Engineer: The target is a helix-turn-helix domain containing protein from Termititenax: MSDSQELQELCAILAKCCPKLSGEFLRAILTPNELRELCQRWRIIKMLAAGKAQREIAQTLKTSLCKITRGSRELQKKNSPLLQALQIRKQLRSQ

The starting design is a 79-residue minibinder: SNAFLETAISVFEEEGPDGVRQVFLVTALLYYLLFPNADEPTDVAGEFFEANEKAKSPEEKRAVVEKQGRKMDEAMERN

Structure prediction before any mutation:
């Protein structure tokens, strides 16, 4: 089974998990460094959506402009999945 | 057969278009968060979201799932 097939199986499982189980699963399969990088990429997306300047984001998160530019490009895509994720976050925070 | 496509069809049959939408969304998000050079899965998912909204009949919606599911498998193999 290819790495792509293995990852697709994991994605399908995560799509059916509740938030607690999803978090436990990610912590179990990712190293602490991998989890930190994943969370940093999500923080970049949230700060971009809040209108923060890219240099401010780089300074605050101590990360590269390259990662921030990638996040900005992905947010601007037509029907961006990242934008849909941010809409879900907004709904969860307004409960 | 392709693993994403097989999963997407199974979810479509059991949960309908909303369940499939969730699988595309989770897959695209995880690829973005885990793979710094992967940019095709988010394109494929975005195309699915648009085409799925435009499809009117169950047959049209299934065709969208099949087309975009194959594209997602291809994108994942390239990354």
């Amino acid at each position: 089974m290819s790495d792509s097939q293995e990852l697709q199986e994991l994605c399908a499982i995560l799509a059916k998990c509740c938030p607690k189980l999803s978090g436990e699963f990610l912590r179990a399969i990712l190293t602490p460094n991998e989890l930190r990088e994943l969370c940093q990429r999500w923080r970049i997306i949230k700060m971009l959506a809040a209108g923060k300047a890219q240099r401010e984001i780089a300074q605050t998160l101590k990360t590269s402009l390259c990662k921030i530019t990638r996040g900005s490009r992905e947010l601007q895509k037509k029907n961006s999945p990242l934008l849909q994720a941010l809409q879900i976050r907004k709904q969860l925070r307004s409960q | 057969s392709n693993a994403f496509l097989e999963t997407a069809i199974s979810v479509f049959e059991e949960e309908g278009p909303d369940g499939v939408r969730q699988v595309f969304l989770v897959t695209a998000l995880l690829y973005y968060l885990l793979f710094p050079n992967a940019d095709e899965p988010t394109d494929v998912a975005g195309e699915f979201f648009e085409a799925n909204e435009k499809a009117k009949s169950p047959e049209e919606k299934r065709a969208v799932v099949e087309k975009q599911g194959r594209k997602m498998d291809e994108a994942m193999e390239r990354n």

Where do they meet?

Analyst: The structures and outcomes here are all computed, and none reflects a measured affinity. The binder's second helix lies across target Leu7, Cys11, Leu14 and Ala15, and reaches target Arg41, Trp42, Arg70 and Pro81. Its third helix meets the target loop from Lys77 to Asn79. Each step is compared with the parent, the best design so far.

Engineer: What comes of the binder substitutions Val11 to Leu in helix 1 and Glu50 to Pro in helix 3?

Analyst: They give a poorer predicted binder. Leu11, like valine, only grazes target Lys16. Pro50 trades a salt bridge with target Lys78 for packing against Asn79. Proline may also disturb the helix, though neither substitution is isolated.

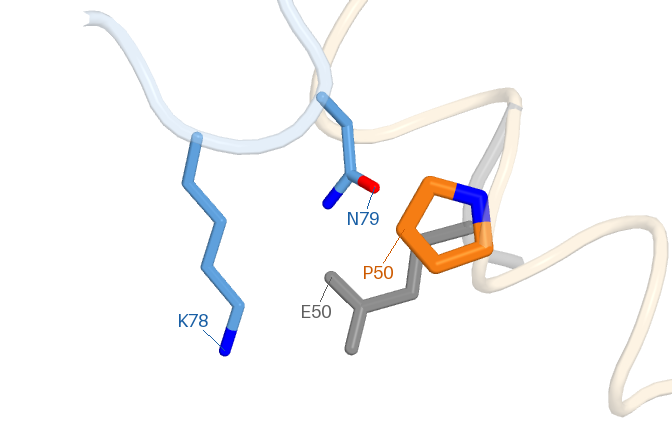
Glu50 to Pro beside target Lys78 and Asn79, with the old side chain gray, the new one orange and target residues blue. Throughout, dashed lines are the polar contacts of just the one model drawn; the text goes by what most predictions agree on, which may be fewer bonds.

Engineer: And Val23 to Tyr, in helix 2?

Analyst: Predicted binding is about the same. Valine hardly reaches target Ala15, whereas tyrosine hydrogen-bonds to Gln8 and rests against Cys11 and Ala12. Binder Met76 loses its backbone hydrogen bond to target Ser4, perhaps offsetting that.

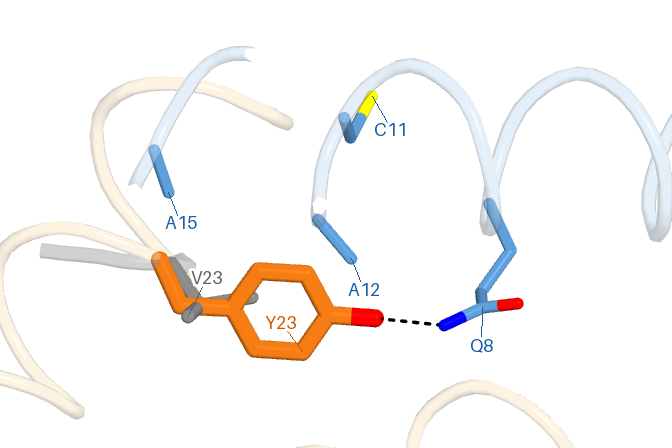
Val23 to Tyr with target Gln8, Cys11, Ala12 and Ala15.

Engineer: Suppose Val23 to Tyr comes with Glu77 to Asp, in helix 4?

Analyst: The model again sees little difference. Tyr23 repeats its contacts, and Asp77 hydrogen-bonds to target Ser4, which glutamate only brushes. Binder Met76 again loses its bond to that serine.

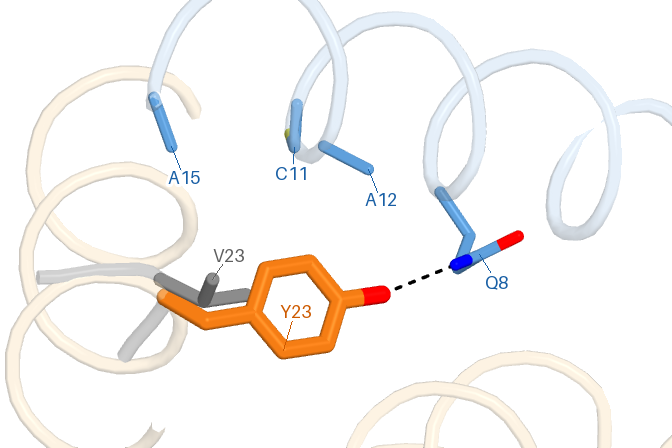
Val23 to Tyr near target Gln8, Cys11, Ala12 and Ala15.

Engineer: What about Glu50 to Asp?

Analyst: It is level with the parent. The shorter acid keeps the salt bridge to target Lys78, although binder Lys54 now sits near that like charge and the Met76 bond to target Ser4 goes.

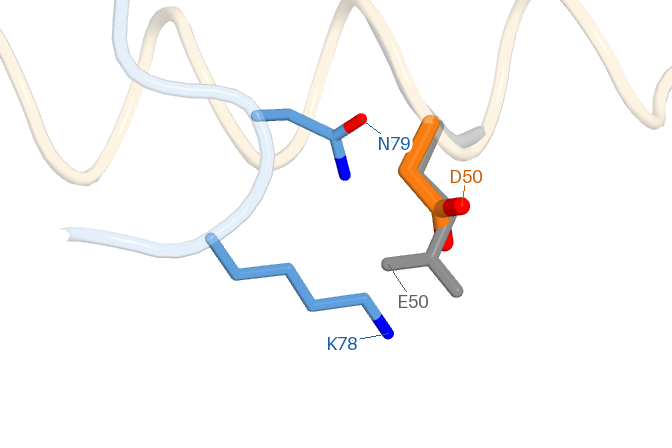
Glu50 to Asp beside target Lys78 and Asn79.

Engineer: How does Ala28 to Tyr, in helix 2, fare?

Analyst: That design is far less likely to bind, by the model. Alanine sits against target Pro81, and with tyrosine the binder cannot be placed reliably. The ring probably has no room.

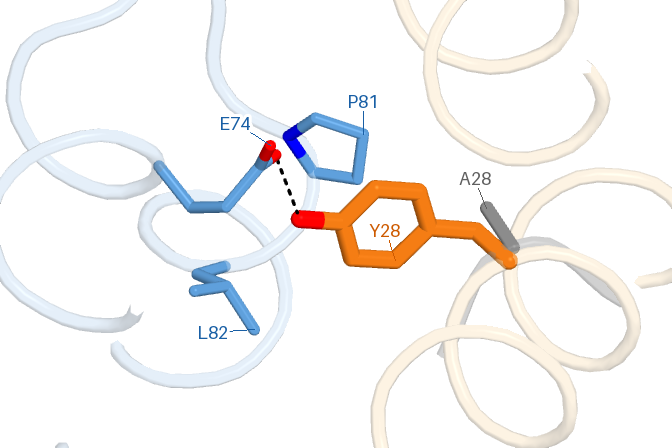
Ala28 to Tyr with target Glu74, Pro81 and Leu82.

Engineer: Take Tyr31 to Ala in helix 2, with Phe35 to Leu in the following loop.

Analyst: The prediction hardly moves. Ala31 gives up packing against target Leu7, but Leu35 preserves phenylalanine's contact with Leu7 and its backbone hydrogen bond to target Arg70. Neither ring seems essential.

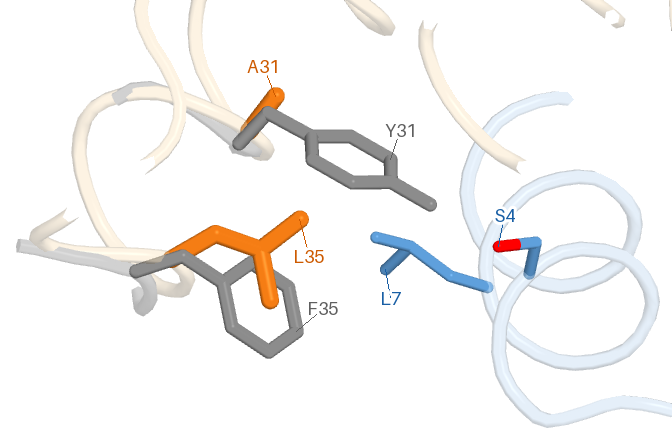
Tyr31 to Ala and Phe35 to Leu near target Ser4 and Leu7.

Engineer: What about Val11 to Phe together with Val23 to Tyr?

Analyst: This is a better predicted binder, and it becomes the parent. Where Val11 only grazes target Lys16, Phe11 covers Ala12, Ala15 and Lys16. Tyr23 bonds to target Gln8 and lies against Cys11, Ala12 and Ala15. Since Tyr23 alone is neutral, adding Phe11 appears to make the difference here, perhaps because the target's small alanines leave space for both rings.

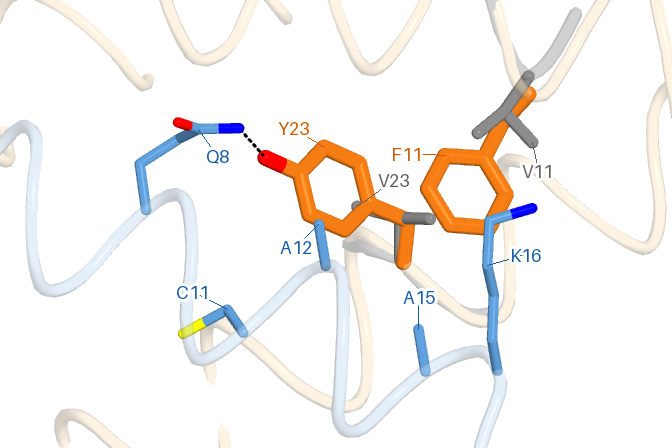
Val11 to Phe and Val23 to Tyr with target Gln8, Cys11, Ala12, Ala15 and Lys16.

Engineer: And Val26 to Ala with Leu34 to Glu, both in helix 2?

Analyst: Modelled binding is far poorer, with no dependable placement. In the parent, Val26 nestles against target Cys11, Leu14 and Ala15, while Leu34 skims target Leu30, Leu38 and Arg41. Lost hydrophobic bulk, a charge near leucines, or both could be responsible.

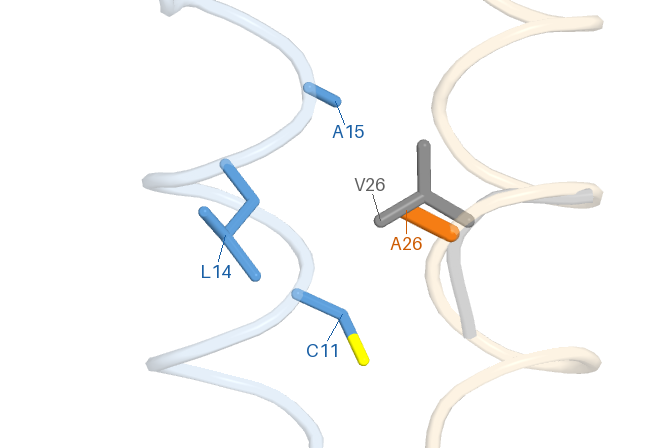
Val26 to Ala with target Cys11, Leu14 and Ala15.

Engineer: What follows from Ser1 to Asn at the N-terminus and Arg21 to Leu in helix 2?

Analyst: The model rates it less likely to bind. Asn1 keeps serine's hydrogen bond to target Gln5 and adds packing, but Leu21 loses arginine's bond to target Gln84 and finds no stable partner. Binder Ala38 also loses a backbone bond to target Arg70. Neither substitution can be singled out.

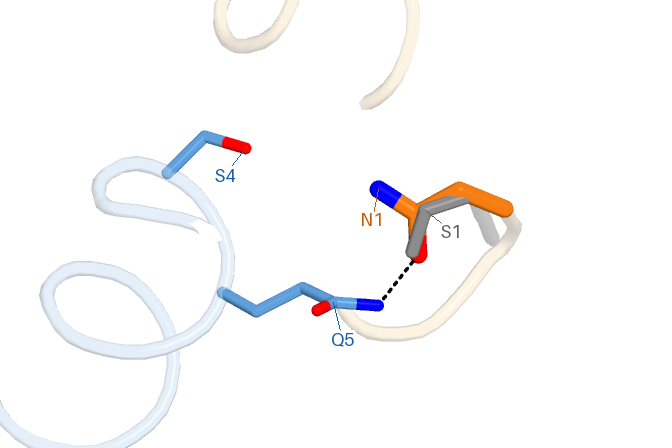
Ser1 to Asn beside target Ser4 and Gln5.

Engineer: How about Leu34 to Tyr?

Analyst: A poorer predicted binder results. Tyrosine replaces leucine's light contacts with packing against target Leu30 and a hydrogen bond to target Glu34. However, binder Leu30 leaves target Leu14, and contacts around target Arg70 rearrange, so the larger ring may shift how the helix sits.

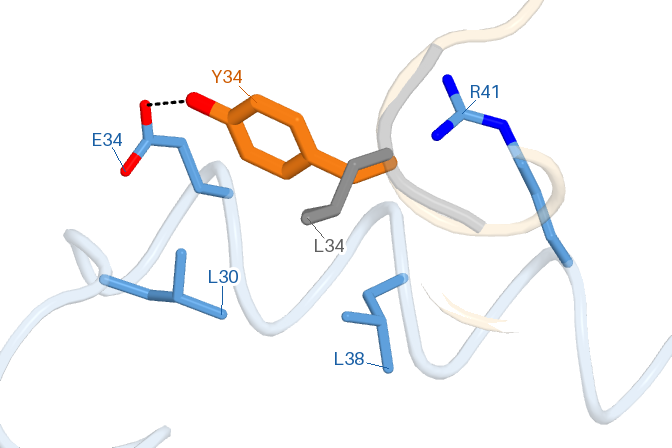
Leu34 to Tyr among target Leu30, Glu34, Leu38 and Arg41.

Engineer: And Ala28 to Gly?

Analyst: By the model, it is more likely to bind, so Gly28 joins Phe11 and Tyr23 in the parent. Glycine makes less contact with target Pro81 than alanine does, yet binder Leu34 now settles against target Leu30 and Leu38, and binder Pro36 against target Arg41. Although a few other contacts go, removing the methyl may let the helix seat better.

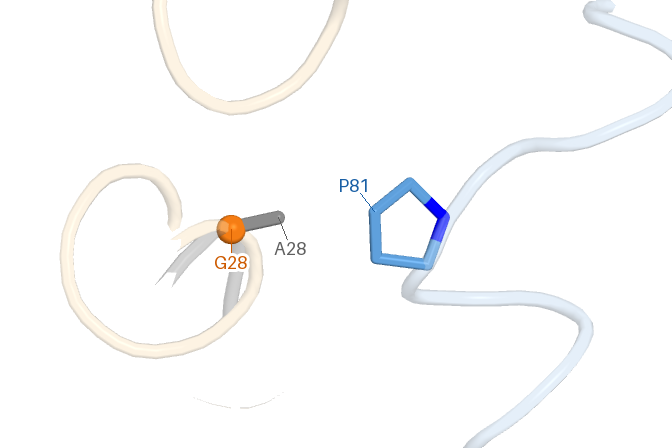
Ala28 to Gly beside target Pro81.

Engineer: What do Glu15 to Asp in helix 1 and Gln68 to Tyr in helix 4 do?

Analyst: They leave predicted binding essentially unchanged. Either acid forms a salt bridge with target Lys16, and neither residue at binder position 68 makes a lasting target contact.

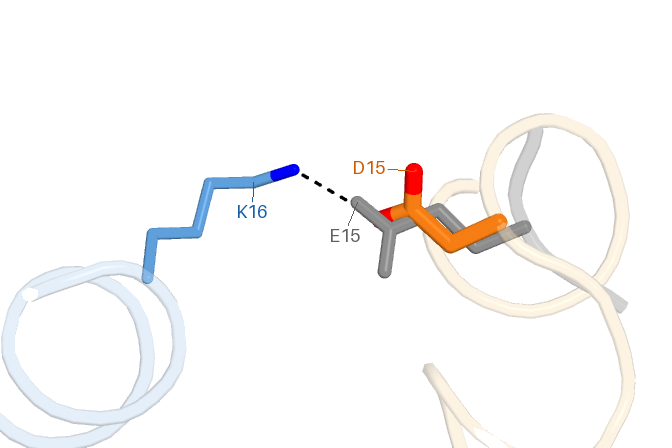
Glu15 to Asp beside target Lys16.

Engineer: What about Gly28 to Val?

Analyst: It makes a much poorer predicted binder. Valine restores packing against target Pro81, but binder Leu29 loses target Pro81 and Leu82, and binder Val26 loses target Leu14. Together with glycine, alanine and tyrosine, this suggests that bulk here props the interface open.

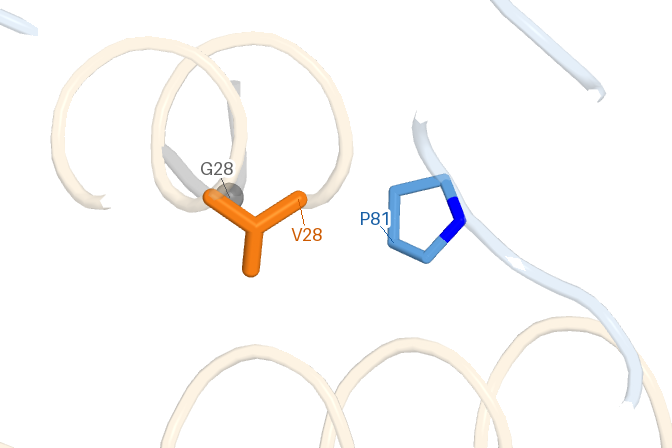
Gly28 to Val beside target Pro81.

Engineer: Consider Glu15 to Leu with Leu25 to Gly, the latter in helix 2.

Analyst: Binding becomes far less likely in the model, which finds no trustworthy arrangement. The pair removes both the acid that pairs with target Lys16 and a leucine resting on target Pro81. Lost packing and a more flexible helix are plausible causes, but Gly25 is not tried alone.

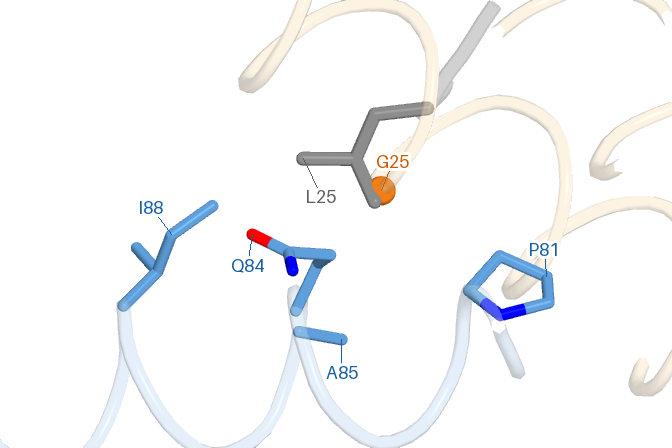
Leu25 to Gly with target Pro81, Gln84, Ala85 and Ile88.

Engineer: And Glu15 to Asp with Glu77 to Asp?

Analyst: That step roughly ties with the parent. The salt bridge to target Lys16 survives, and Asp77 turns a faint contact with target Ser4 into a hydrogen bond, without evident benefit.

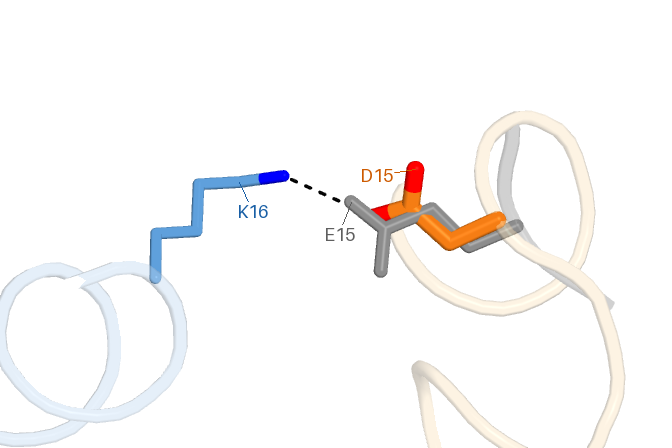
Glu15 to Asp near target Lys16.

Engineer: How about Arg21 to Phe, with Gly46 to Ala in helix 3?

Analyst: The design is about as likely to bind, by the model. Phe21 swaps a hydrogen bond to target Gln84 for packing against it. Ala46, like glycine, only skirts target Asn79 and Pro81, now brushing Lys78 and Ser80 too.

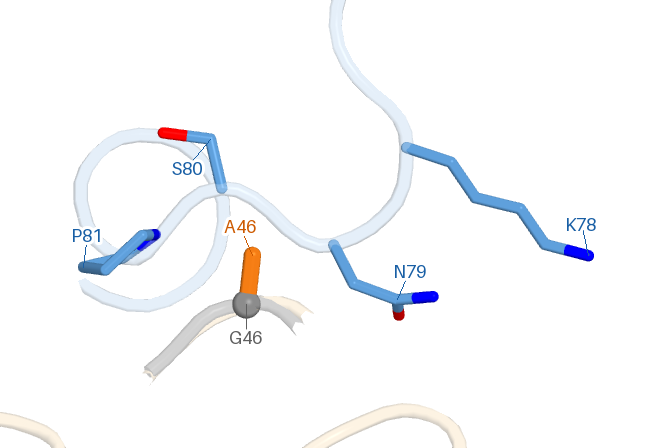
Gly46 to Ala with target Lys78, Asn79, Ser80 and Pro81.

Engineer: What happens with Glu15 to Arg?

Analyst: Predicted binding holds steady. Arginine loses the salt bridge to target Lys16 and lies against that residue instead. The bridge thus looks dispensable, which points toward Gly25 as the trouble in the earlier pair.

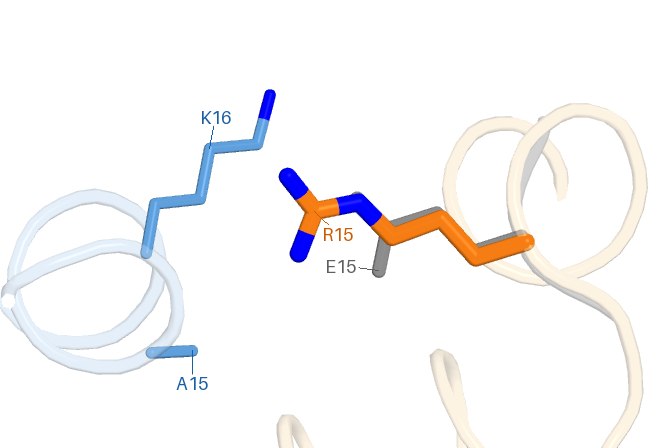
Glu15 to Arg beside target Ala15 and Lys16.

Engineer: And Glu15 to Asp combined with Arg21 to Phe?

Analyst: There is no clear change in the prediction. Asp15 retains the bridge to target Lys16, and Phe21 again replaces the bond to target Gln84 with packing, which may compensate.

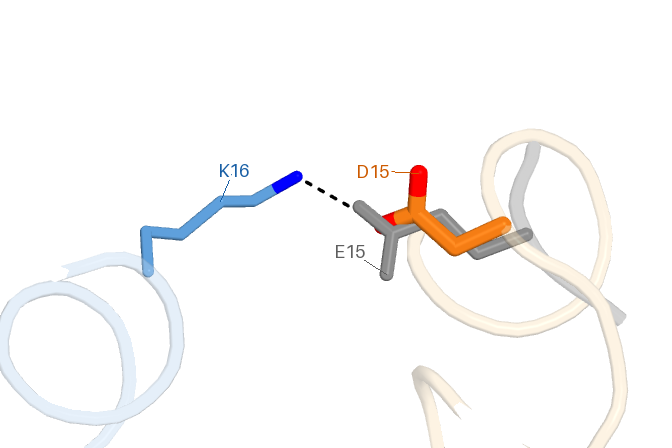
Glu15 to Asp with target Lys16.

Engineer: What about returning Phe11 to Val?

Analyst: It is a comparable predicted binder, so the parent keeps Phe11. Valine loses the packing against target Ala12, Ala15 and Lys16, and binder Tyr23 loses target Ala15. The contacts do not explain why this costs so little; the ring may matter less once Gly28 is present.

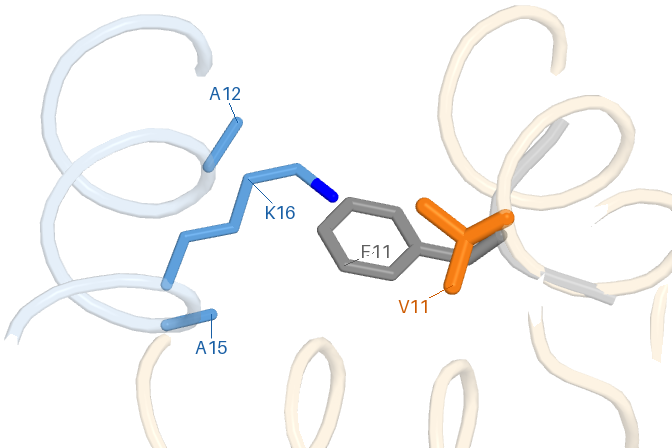
Phe11 to Val with target Ala12, Ala15 and Lys16.

Engineer: Which design comes out best overall?

Analyst: The one carrying Val11 to Phe, Val23 to Tyr and Ala28 to Gly. It is a better predicted binder than the start, with a confidently modelled interface: SNAFLETAISFFEEEGPDGVRQYFLVTGLLYYLLFPNADEPTDVAGEFFEANEKAKSPEEKRAVVEKQGRKMDEAMERN

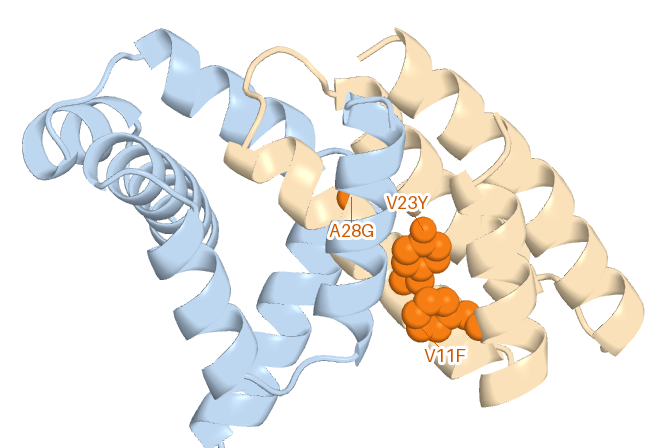
The final complex, with the target pale blue, the binder pale orange and side chains that differ from the start as orange spheres.

Engineer: So what does this target want from a binder?

Analyst: The predictions favor a closely seated, largely hydrophobic second helix. Binder Leu25 and Leu29 cover target Pro81, while binder Val26 and Leu30 cover target Cys11 and Leu14. Binder Tyr32 and Leu33 add packing and backbone hydrogen bonds to target Arg70 and Arg41, though no substitution probes them.

On the binder, position 28 should be tiny, preferably glycine. Aromatic rings at 11 and 23 help as a pair over target Ala12 and Ala15, although Phe11 is dispensable alongside Gly28. Position 15 accepts either charge, positions 50 and 77 accept either acid, and position 21 seems to tolerate arginine or phenylalanine against target Gln84.

Above all, the predictions disfavor bulk at binder position 28, and they also count against tyrosine at 34. Paired substitutions add less certain warnings against shrinking Leu25 or Val26, and against glutamate at 34, leucine at 21 or proline at 50.